# Mutating a nanobody against a DUF3850 protein

The target is a DUF3850 domain-containing protein from Syntrophaceae, and the sequence used here may represent just one domain of it. The binding site spans several strands, their neighbouring loops and a stretch of helix.

Target sequence: MRHELKTDGDVFQAVLDGRKTYELRFDDRDYKIDDELLLREVKYTGEEMRNGKPLVYTGSAILVRVTHILRGPAYGLMEGWVIMSIIRAVKDSQE

Starting nanobody: EVQLVESGGGLVQPGGSLRLSCAASDYPISLYLMGWYRQAPGKGREFVAAISRRGRTLYADSVKGRFTISRDNSKNTVYLQMNSLRAEDTAVYYCAADRTSDFIMDYWGQGTQVTVSS

Folding the sequences together gives this model.
């Protein structure tokens, strides 16, 4: 299954650079191991969009694959939330 | 695109109740996580409550036990029941829709004013 997610520029760059290797998300999608996440970069931060900036996609995206899931409630993670371990789906995960 | 129109705001005394409605058009809200945010003068919009496509609810700590979010997909409408209102609840309340359930909202309503004053 491939799930589309919005990702602001600071977070997007951290994933691109390999510095952020997880996703903390509310599980309204029934995420499973081996699902793909298409992380689409948005122009404005979540705070800016919360305060009225429009949704604008930059056109950049990162495809990642879910390799492990921690499901709340656990370790302070609330029920309904998940932490997903991710790996870039291109080259690094297949080679 | 989803068009969102809030209603039900107004002036209420402390301890009173209001019910906000958010009517959606053009797309079924069954496809969206729906949320309520509020903005007090001089502050940013803050999260109040959300209801997922699967019916799970989330609340800010400041409103837990006092506010209840619900959805009626057949009427394409989301509600916020606000009880035990306090002066600090005074704000413009916005309905919002999030297709990707990542709490970055795709669409916003125009807002409805709630004023809690004696």
């Amino acid at each position: 299954m491939r799930h589309e997610l919005k990702t602001d520029g600071d977070v997007f760059q951290a994933v691109l650079d390999g510095r952020k290797t997880y996703e903390l998300r509310f599980d309204d999608r029934d995420y499973k191991i081996d699902d793909e996440l298409l992380l689409r970069e948005v122009k404005y931060t979540g705070e800016e969009m919360r305060n009225g900036k429009p949704l604008v996609y930059t056109g950049s995206a990162i495809l990642v694959r879910v390799t492990h899931i921690l499901r709340g409630p656990a370790y302070g993670l609330m029920e309904g939330w998940v932490i997903m371990s991710i790996i870039r789906a291109v080259k690094d995960s297949q080679e | 695109e989803v068009q969102l129109v809030e209603s039900g705001g107004g002036l209420v005394q402390p301890g009173g109740s209001l019910r906000l409605s958010c009517a959606a058009s053009d797309y079924p809200i069954s496809l969206y996580l729906m949320g309520w945010y509020r903005q007090a003068p001089g502050k940013g919009r803050e999260f109040v409550a959300a209801i997922s496509r699967r019916g799970r609810t989330l609340y800010a700590d400041s409103v837990k036990g006092r506010f209840t979010i619900s959805r009626d997909n057949s009427k394409n409408t989301v509600y916020l029941q606000m009880n035990s209102l306090r002066a600090e609840d005074t704000a413009v309340y916005y309905c919002a829709a999030d297709r990707t359930s990542d709490f970055i909202m795709d669409y916003w309503g125009q807002g409805t004013q709630v004023t809690v004053s004696s």

Residues are numbered sequentially along each chain, not by an antibody scheme. All structures and binding effects described here are computed, not measured.

The target's strands present Lys6 and the aromatic Phe26 and Trp81, a loop supplies Asp28 and Arg29, and the helix carries Met49 and Arg50. The nanobody's CDR2 lies against Phe26 and Asp28, its CDR3 reaches Lys6, and its framework meets the helix. Each mutant is compared with the parent, meaning the best design up to that point.

## R56F

R56F is predicted to leave binding about the same, so it is not kept. In CDR2, Arg56 rests against the target's Phe26 and Gly80 and forms a salt bridge with Glu79. Phenylalanine touches the same residues but cannot pair with the charge. New salt bridges elsewhere, including one from the binder's Arg54 to the target's Asp27, may offset the loss.

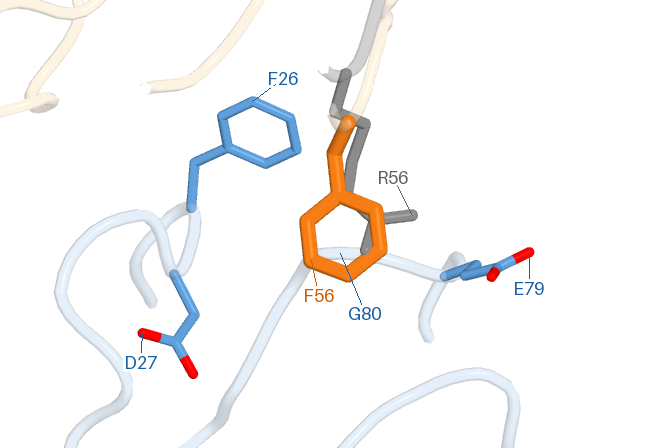
R56F near the target's Phe26, Asp27, Glu79 and Gly80, with the old side chain in gray, the new one in orange and target residues in blue. Here and below, any dashes link polar atoms that lie close in one sampled model; the text counts only contacts that most of the models share.

## R99Q

With R99Q, predicted binding is essentially unchanged, and the parent stays. The CDR3 residue Arg99 only grazes the target's Arg29, whereas Gln99 hydrogen-bonds to it through the backbone. Meanwhile, the framework's Arg45 loses hydrogen bonds to the target helix, so gains and losses may cancel.

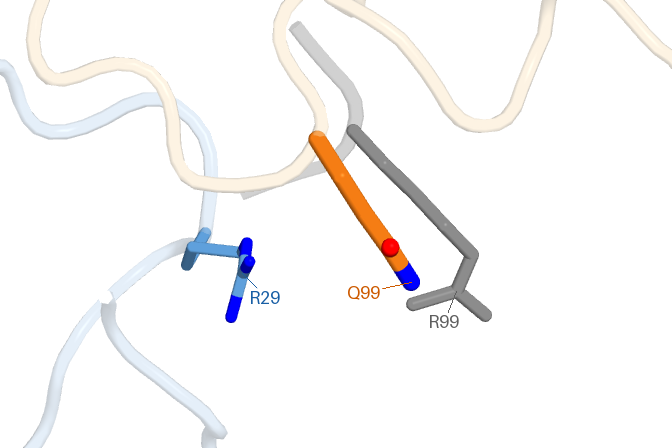
R99Q beside the target's Arg29.

## S101V

The S101V mutant is predicted to bind more tightly and becomes the parent. Ser101 in CDR3 hydrogen-bonds to the target's Asp28, while valine keeps only nonpolar contact with it. Nearby, the binder's Arg99 gains a salt bridge with the target's Glu4, though it also approaches the like-charged Arg40. Branched valine may favor a loop shape that allows this pairing.

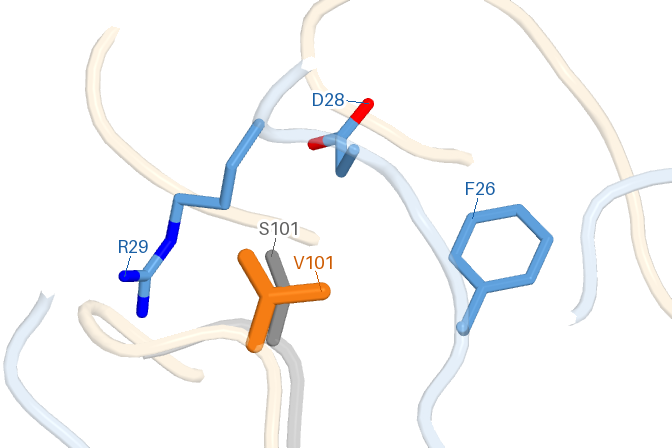
S101V with the target's Phe26, Asp28 and Arg29.

## D102G

D102G is predicted to weaken binding severely and is dropped. Asp102 in CDR3 lies against the target's Lys6, pairing with its charge and hydrogen-bonding to its backbone. Glycine has no side chain for either job and may also loosen the loop. The mutant cannot be placed reliably on the target, which suggests that Asp102 is an anchor.

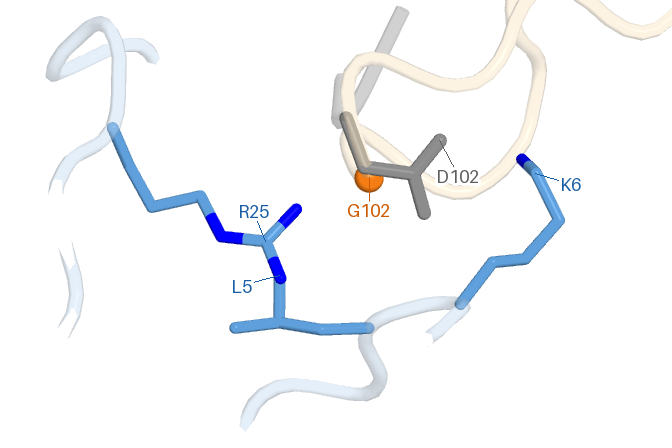
D102G near the target's Leu5, Lys6 and Arg25.

## I104V/D106Y

Together, I104V and D106Y are predicted to weaken binding greatly, and neither is kept. In the parent's CDR3, Ile104 touches the target's Lys6 and Met49 and makes a backbone hydrogen bond to Lys6. Asp106 forms a salt bridge with that lysine and contacts Leu55. Valine shortens one side chain and tyrosine removes the other's charge, but with no dependable model of the complex, their effects cannot be separated.

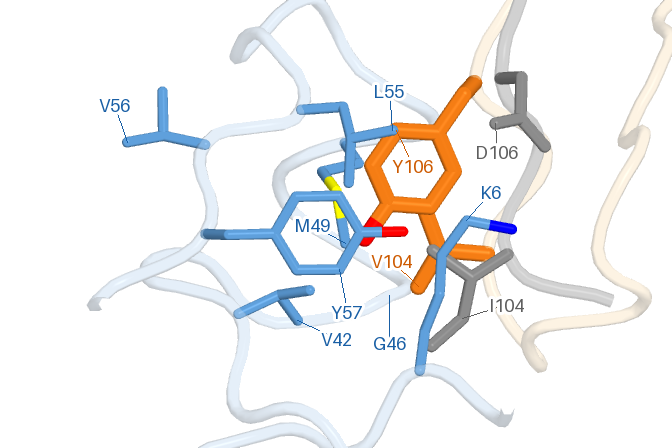
I104V/D106Y laid onto the parent's pose, near the target's Lys6, Met49, Leu55 and Tyr57.

## R53T

The R53T mutant is predicted to bind more weakly, so it is set aside. Arg53 in CDR2 forms a salt bridge with the target's Asp28 and hydrogen-bonds to it, while sitting close to the positive Arg29. Threonine still hydrogen-bonds to Asp28 but has no charge, and the binder's Ser52 loses contact with the target's Phe26. A short, branched, neutral residue may suit this loop less well.

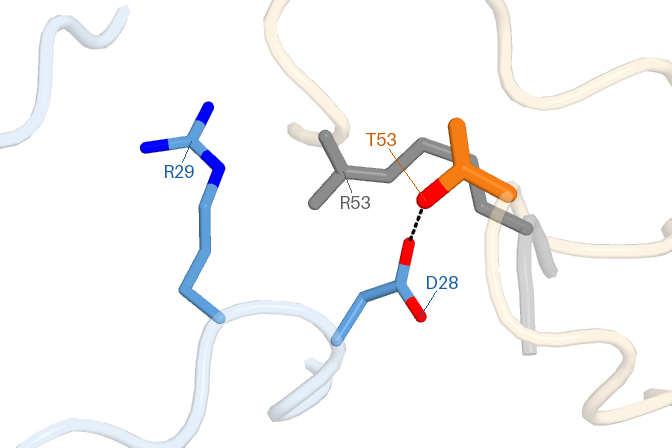
R53T beside the target's Asp28 and Arg29.

## D98Y/T100R

Combining D98Y with T100R gives a design predicted to bind much more weakly, and the parent stands. In CDR3, Asp98 makes a salt bridge with the target's Lys6. Thr100 hydrogen-bonds to Lys6, touches Glu4 and bonds to Arg29 through its backbone. No convincing binding mode emerges for the mutant. Removing an acid and adding a bulky positive residue near Lys6 could both hurt, but neither is tested alone.

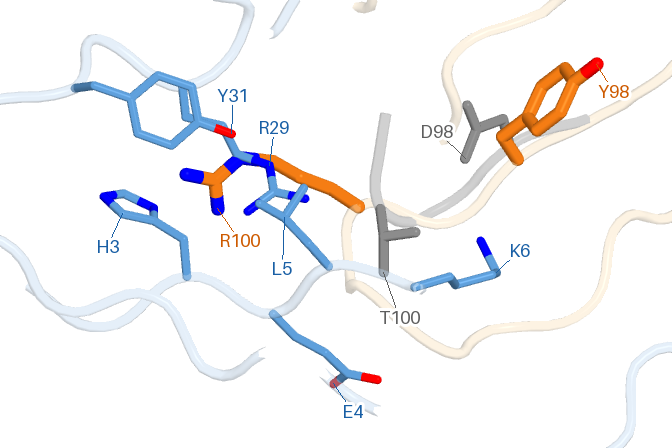
D98Y/T100R laid onto the parent's pose, with the target's Glu4, Leu5, Lys6 and Arg29.

## L31S/R53K

L31S/R53K is predicted to strengthen binding, and both mutations carry forward. Position 31 in CDR1 makes no consistent contact with the target as either leucine or serine. Lys53 keeps the backbone hydrogen bond to the target's Asp28, but loses arginine's side-chain bonds to it and the close approach to Arg29.

Less repulsion might help, although threonine also avoids that repulsion and fares worse. The salt bridge at position 53 appears dispensable, but the gain cannot be assigned to either mutation.

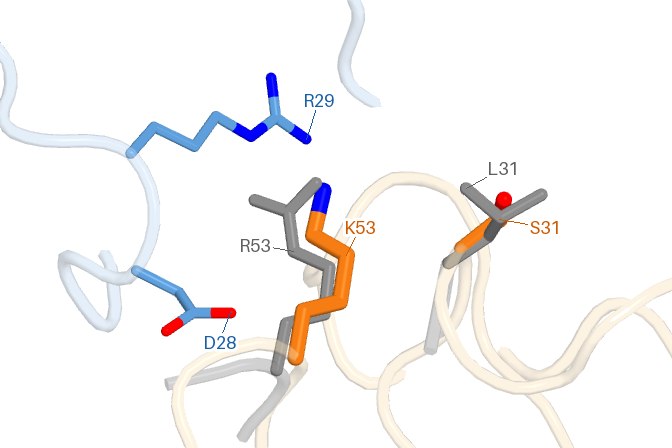
L31S/R53K, with the target's Asp28 and Arg29.

## D106E

Predicted binding weakens with D106E, which is not adopted. Like aspartate, Glu106 forms a salt bridge with the target's Lys6 and touches Leu55, and it adds some packing against the lysine. These contacts do not explain the decline, though the longer, more flexible side chain may cost more to hold in place.

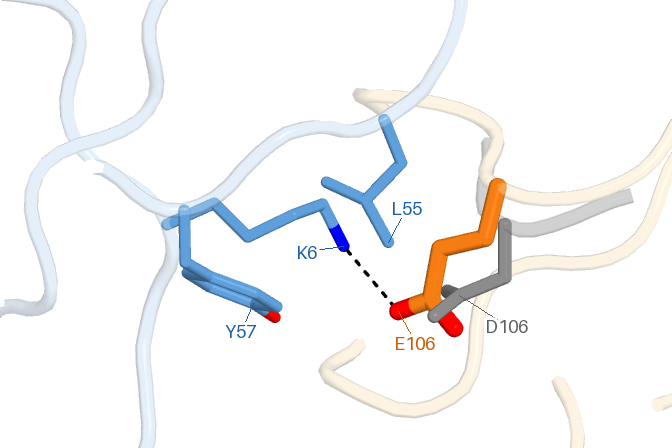
D106E near the target's Lys6, Leu55 and Tyr57.

## I29V

I29V is predicted to strengthen binding and joins the parent. Neither isoleucine nor valine at this CDR1 position maintains contact with the target. The binder's Arg54, however, gains a backbone hydrogen bond to the target's Asp28. The effect is presumably indirect, perhaps a shift in how the binder's loops sit together.

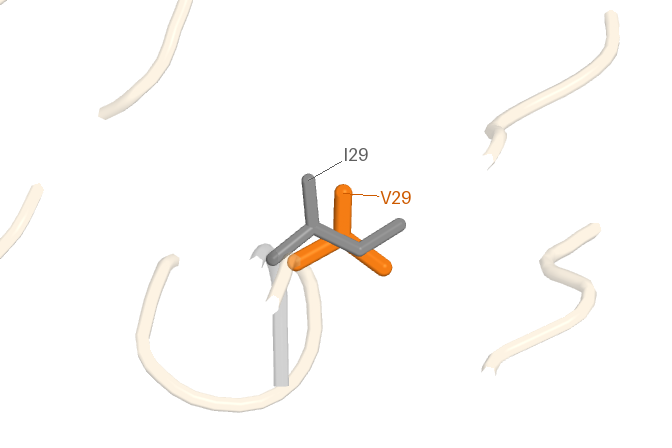
I29V, with no target residue close enough to be drawn.

## R99Y

The R99Y mutant is predicted to bind far more weakly and is discarded. In this parent, Arg99 forms a salt bridge with the target's Glu4 and a hydrogen bond with Tyr57, despite the nearby Arg40. Tyrosine makes no lasting contact with the target. The earlier R99Q may have been tolerated because Arg99 had not yet formed those interactions.

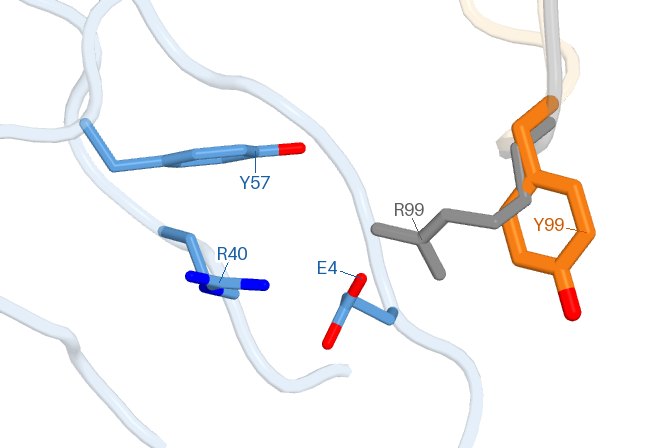
R99Y with the target's Glu4, Arg40 and Tyr57.

## V101Y

With V101Y, binding is predicted to weaken sharply, so valine stays. Val101 now only brushes the target's Leu5, Phe26, Asp28 and Arg29. That might look like room to grow, but the tyrosine mutant has no reliable bound arrangement. The space may be too narrow for a ring.

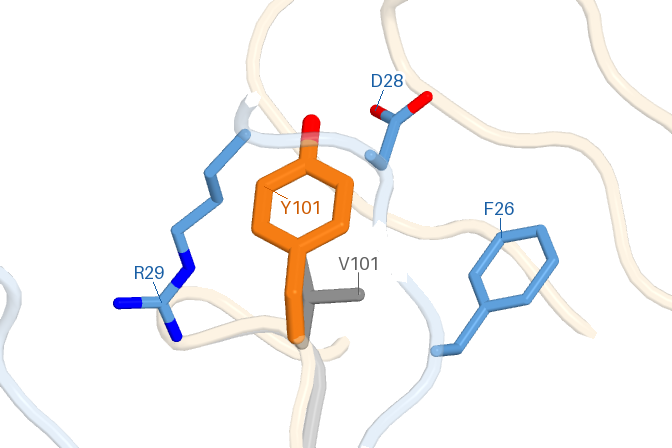
V101Y among the target's Phe26, Asp28 and Arg29.

## R54L

R54L is predicted to weaken binding and is not retained. Arg54 in CDR2 lies along the target's Asp28 and Arg29, hydrogen-bonding to Asp28 through both its backbone and its side chain. Leucine keeps the backbone bond and the contact with Asp28. It loses the side-chain bond and no longer reaches Arg29, which probably accounts for the decline.

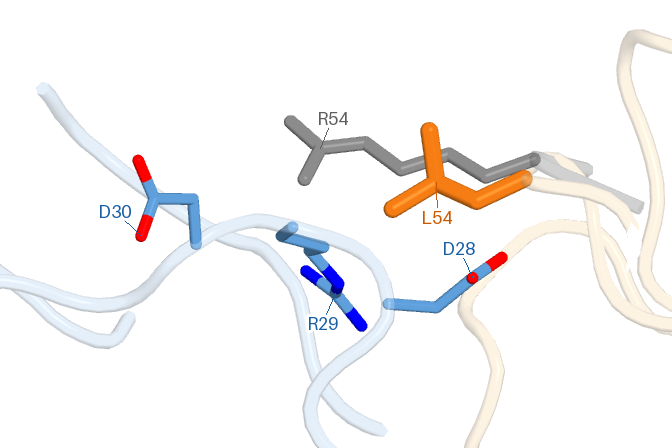
R54L beside the target's Asp28, Arg29 and Asp30.

## V101K

The V101K mutant is predicted to bind much more weakly, leaving the parent unchanged. It yields no trustworthy pose. Where valine lightly touches the target's Phe26 and Asp28, lysine could in principle pair with the acid, but it also brings length and positive charge close to Arg29. As with tyrosine, size may be the problem.

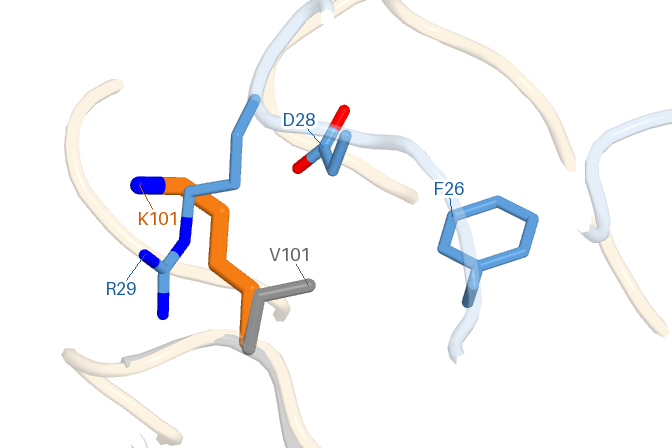
V101K near the target's Phe26, Asp28 and Arg29.

## V101S

Restoring serine with V101S is predicted to weaken binding, so valine remains. Ser101 regains its hydrogen bond to the target's Asp28. However, the binder's Arg54 loses its side-chain bond to the Asp28 backbone and its contact with Arg29, while Lys53 moves near that positive residue. Valine is thus favored over serine in both backgrounds, possibly for how it positions its neighbours.

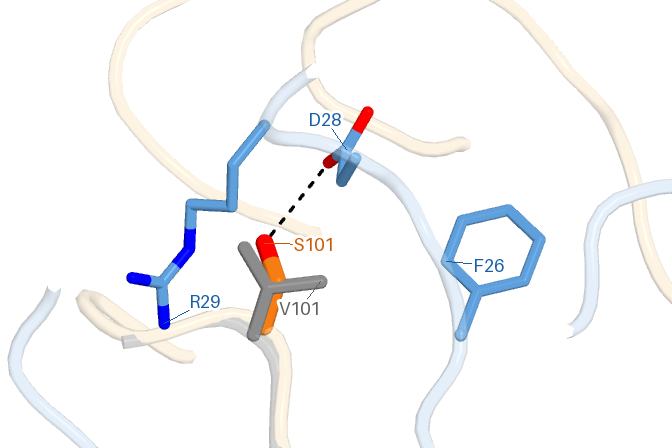
V101S with the target's Phe26, Asp28 and Arg29.

## R54F

R54F gives a mutant predicted to bind more weakly, and it is passed over. Phenylalanine still touches the target's Asp28 but loses arginine's hydrogen bonds to it and the contact with Arg29. Added packing by the binder's Leu33 and Val101 apparently does not compensate. Together with R54L, this suggests that the polar loop prefers a long hydrogen-bond donor here.

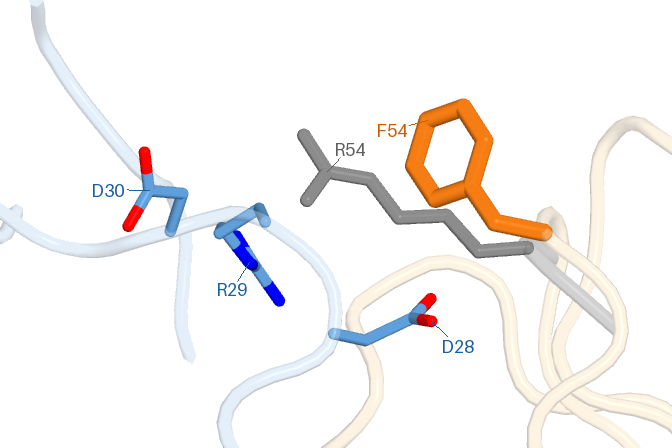
R54F beside the target's Asp28, Arg29 and Asp30.

## S52R/I104S

A large loss of binding is predicted for S52R/I104S, and neither mutation is kept. Ser52 in CDR2 fits against the target's Phe26 and Asp28 and hydrogen-bonds to the latter, so arginine may crowd the spot. Serine at 104 removes most of the hydrophobic side chain that meets the target's Lys6 and Met49. The mutant's placement is uncertain, and either change could be responsible.

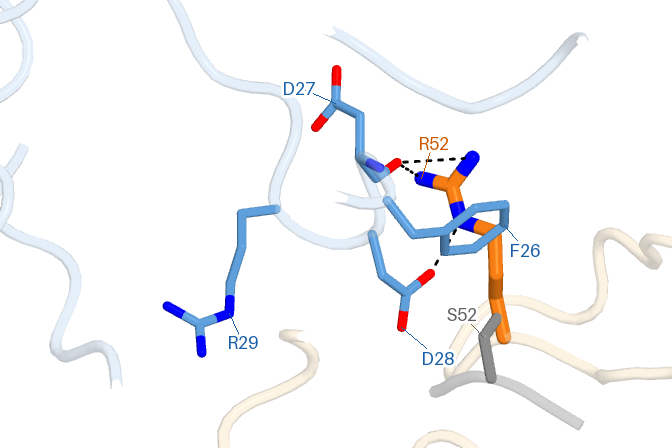
S52R with the target's Phe26, Asp27, Asp28 and Arg29.

## R56P/D106S

The R56P/D106S mutant is predicted to bind far more weakly and is not carried forward. In the parent, Arg56 leans on the target's Phe26, and Asp106 pairs with Lys6 and touches Leu55. Proline could distort CDR2, and serine cannot make the salt bridge. Without a credible bound model or the single mutants, the cause stays open.

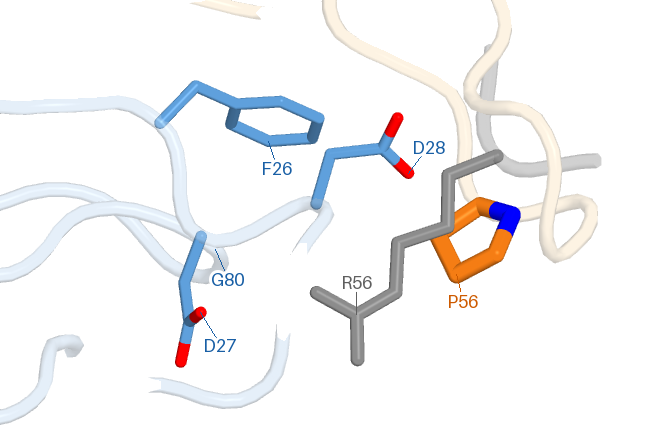
R56P near the target's Phe26, Asp27, Asp28 and Gly80.

## The resulting design

The best design is I29V/L31S/R53K/S101V. It is predicted to bind much more tightly than the starting nanobody, although confidence in its modelled interface is only moderate.

Final sequence: EVQLVESGGGLVQPGGSLRLSCAASDYPVSSYLMGWYRQAPGKGREFVAAISKRGRTLYADSVKGRFTISRDNSKNTVYLQMNSLRAEDTAVYYCAADRTVDFIMDYWGQGTQVTVSS

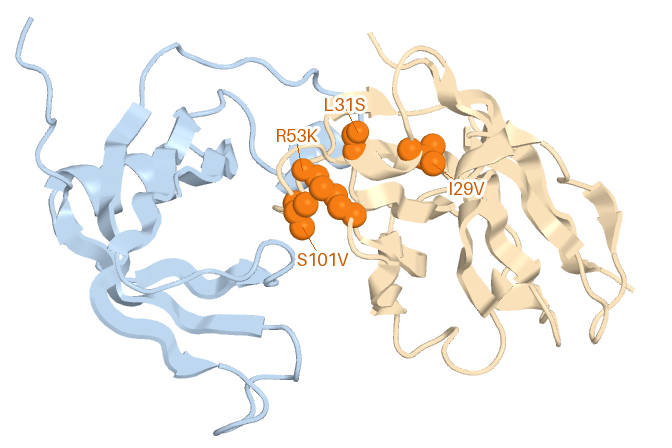
The whole final complex, with the target in pale blue, the binder in pale orange and the side chains that differ from the start as orange spheres.

## What this target wants from a binder

The predictions favor surrounding the target's Lys6 with the binder's acidic Asp98, Asp102 and Asp106, alongside a small polar Thr100 and a hydrophobic Ile104. The evidence is most direct for Asp102 and for aspartate over glutamate at 106, since the other changes there come in pairs.

At the target's Asp28 loop, they favor a small Ser52 and a long, hydrogen-bonding Arg54, with Lys53 and Ser31 supported as a pair. Position 101 does best with compact valine, and in that setting the binder's Arg99 reaches the target's Glu4. Away from the interface, valine is preferred to isoleucine at binder position 29.

The target's Phe26 is covered by the binder's Leu58, Phe103 and residue 56, where arginine and phenylalanine perform similarly. The framework's Tyr37, Arg45 and Trp108 meet the target's Arg50. Of these binder positions, only 56 is tested.

The predictions argue against removing acids near the target's Lys6, placing large side chains at binder position 101, and replacing Arg54 with a hydrophobic residue or Arg99 with tyrosine.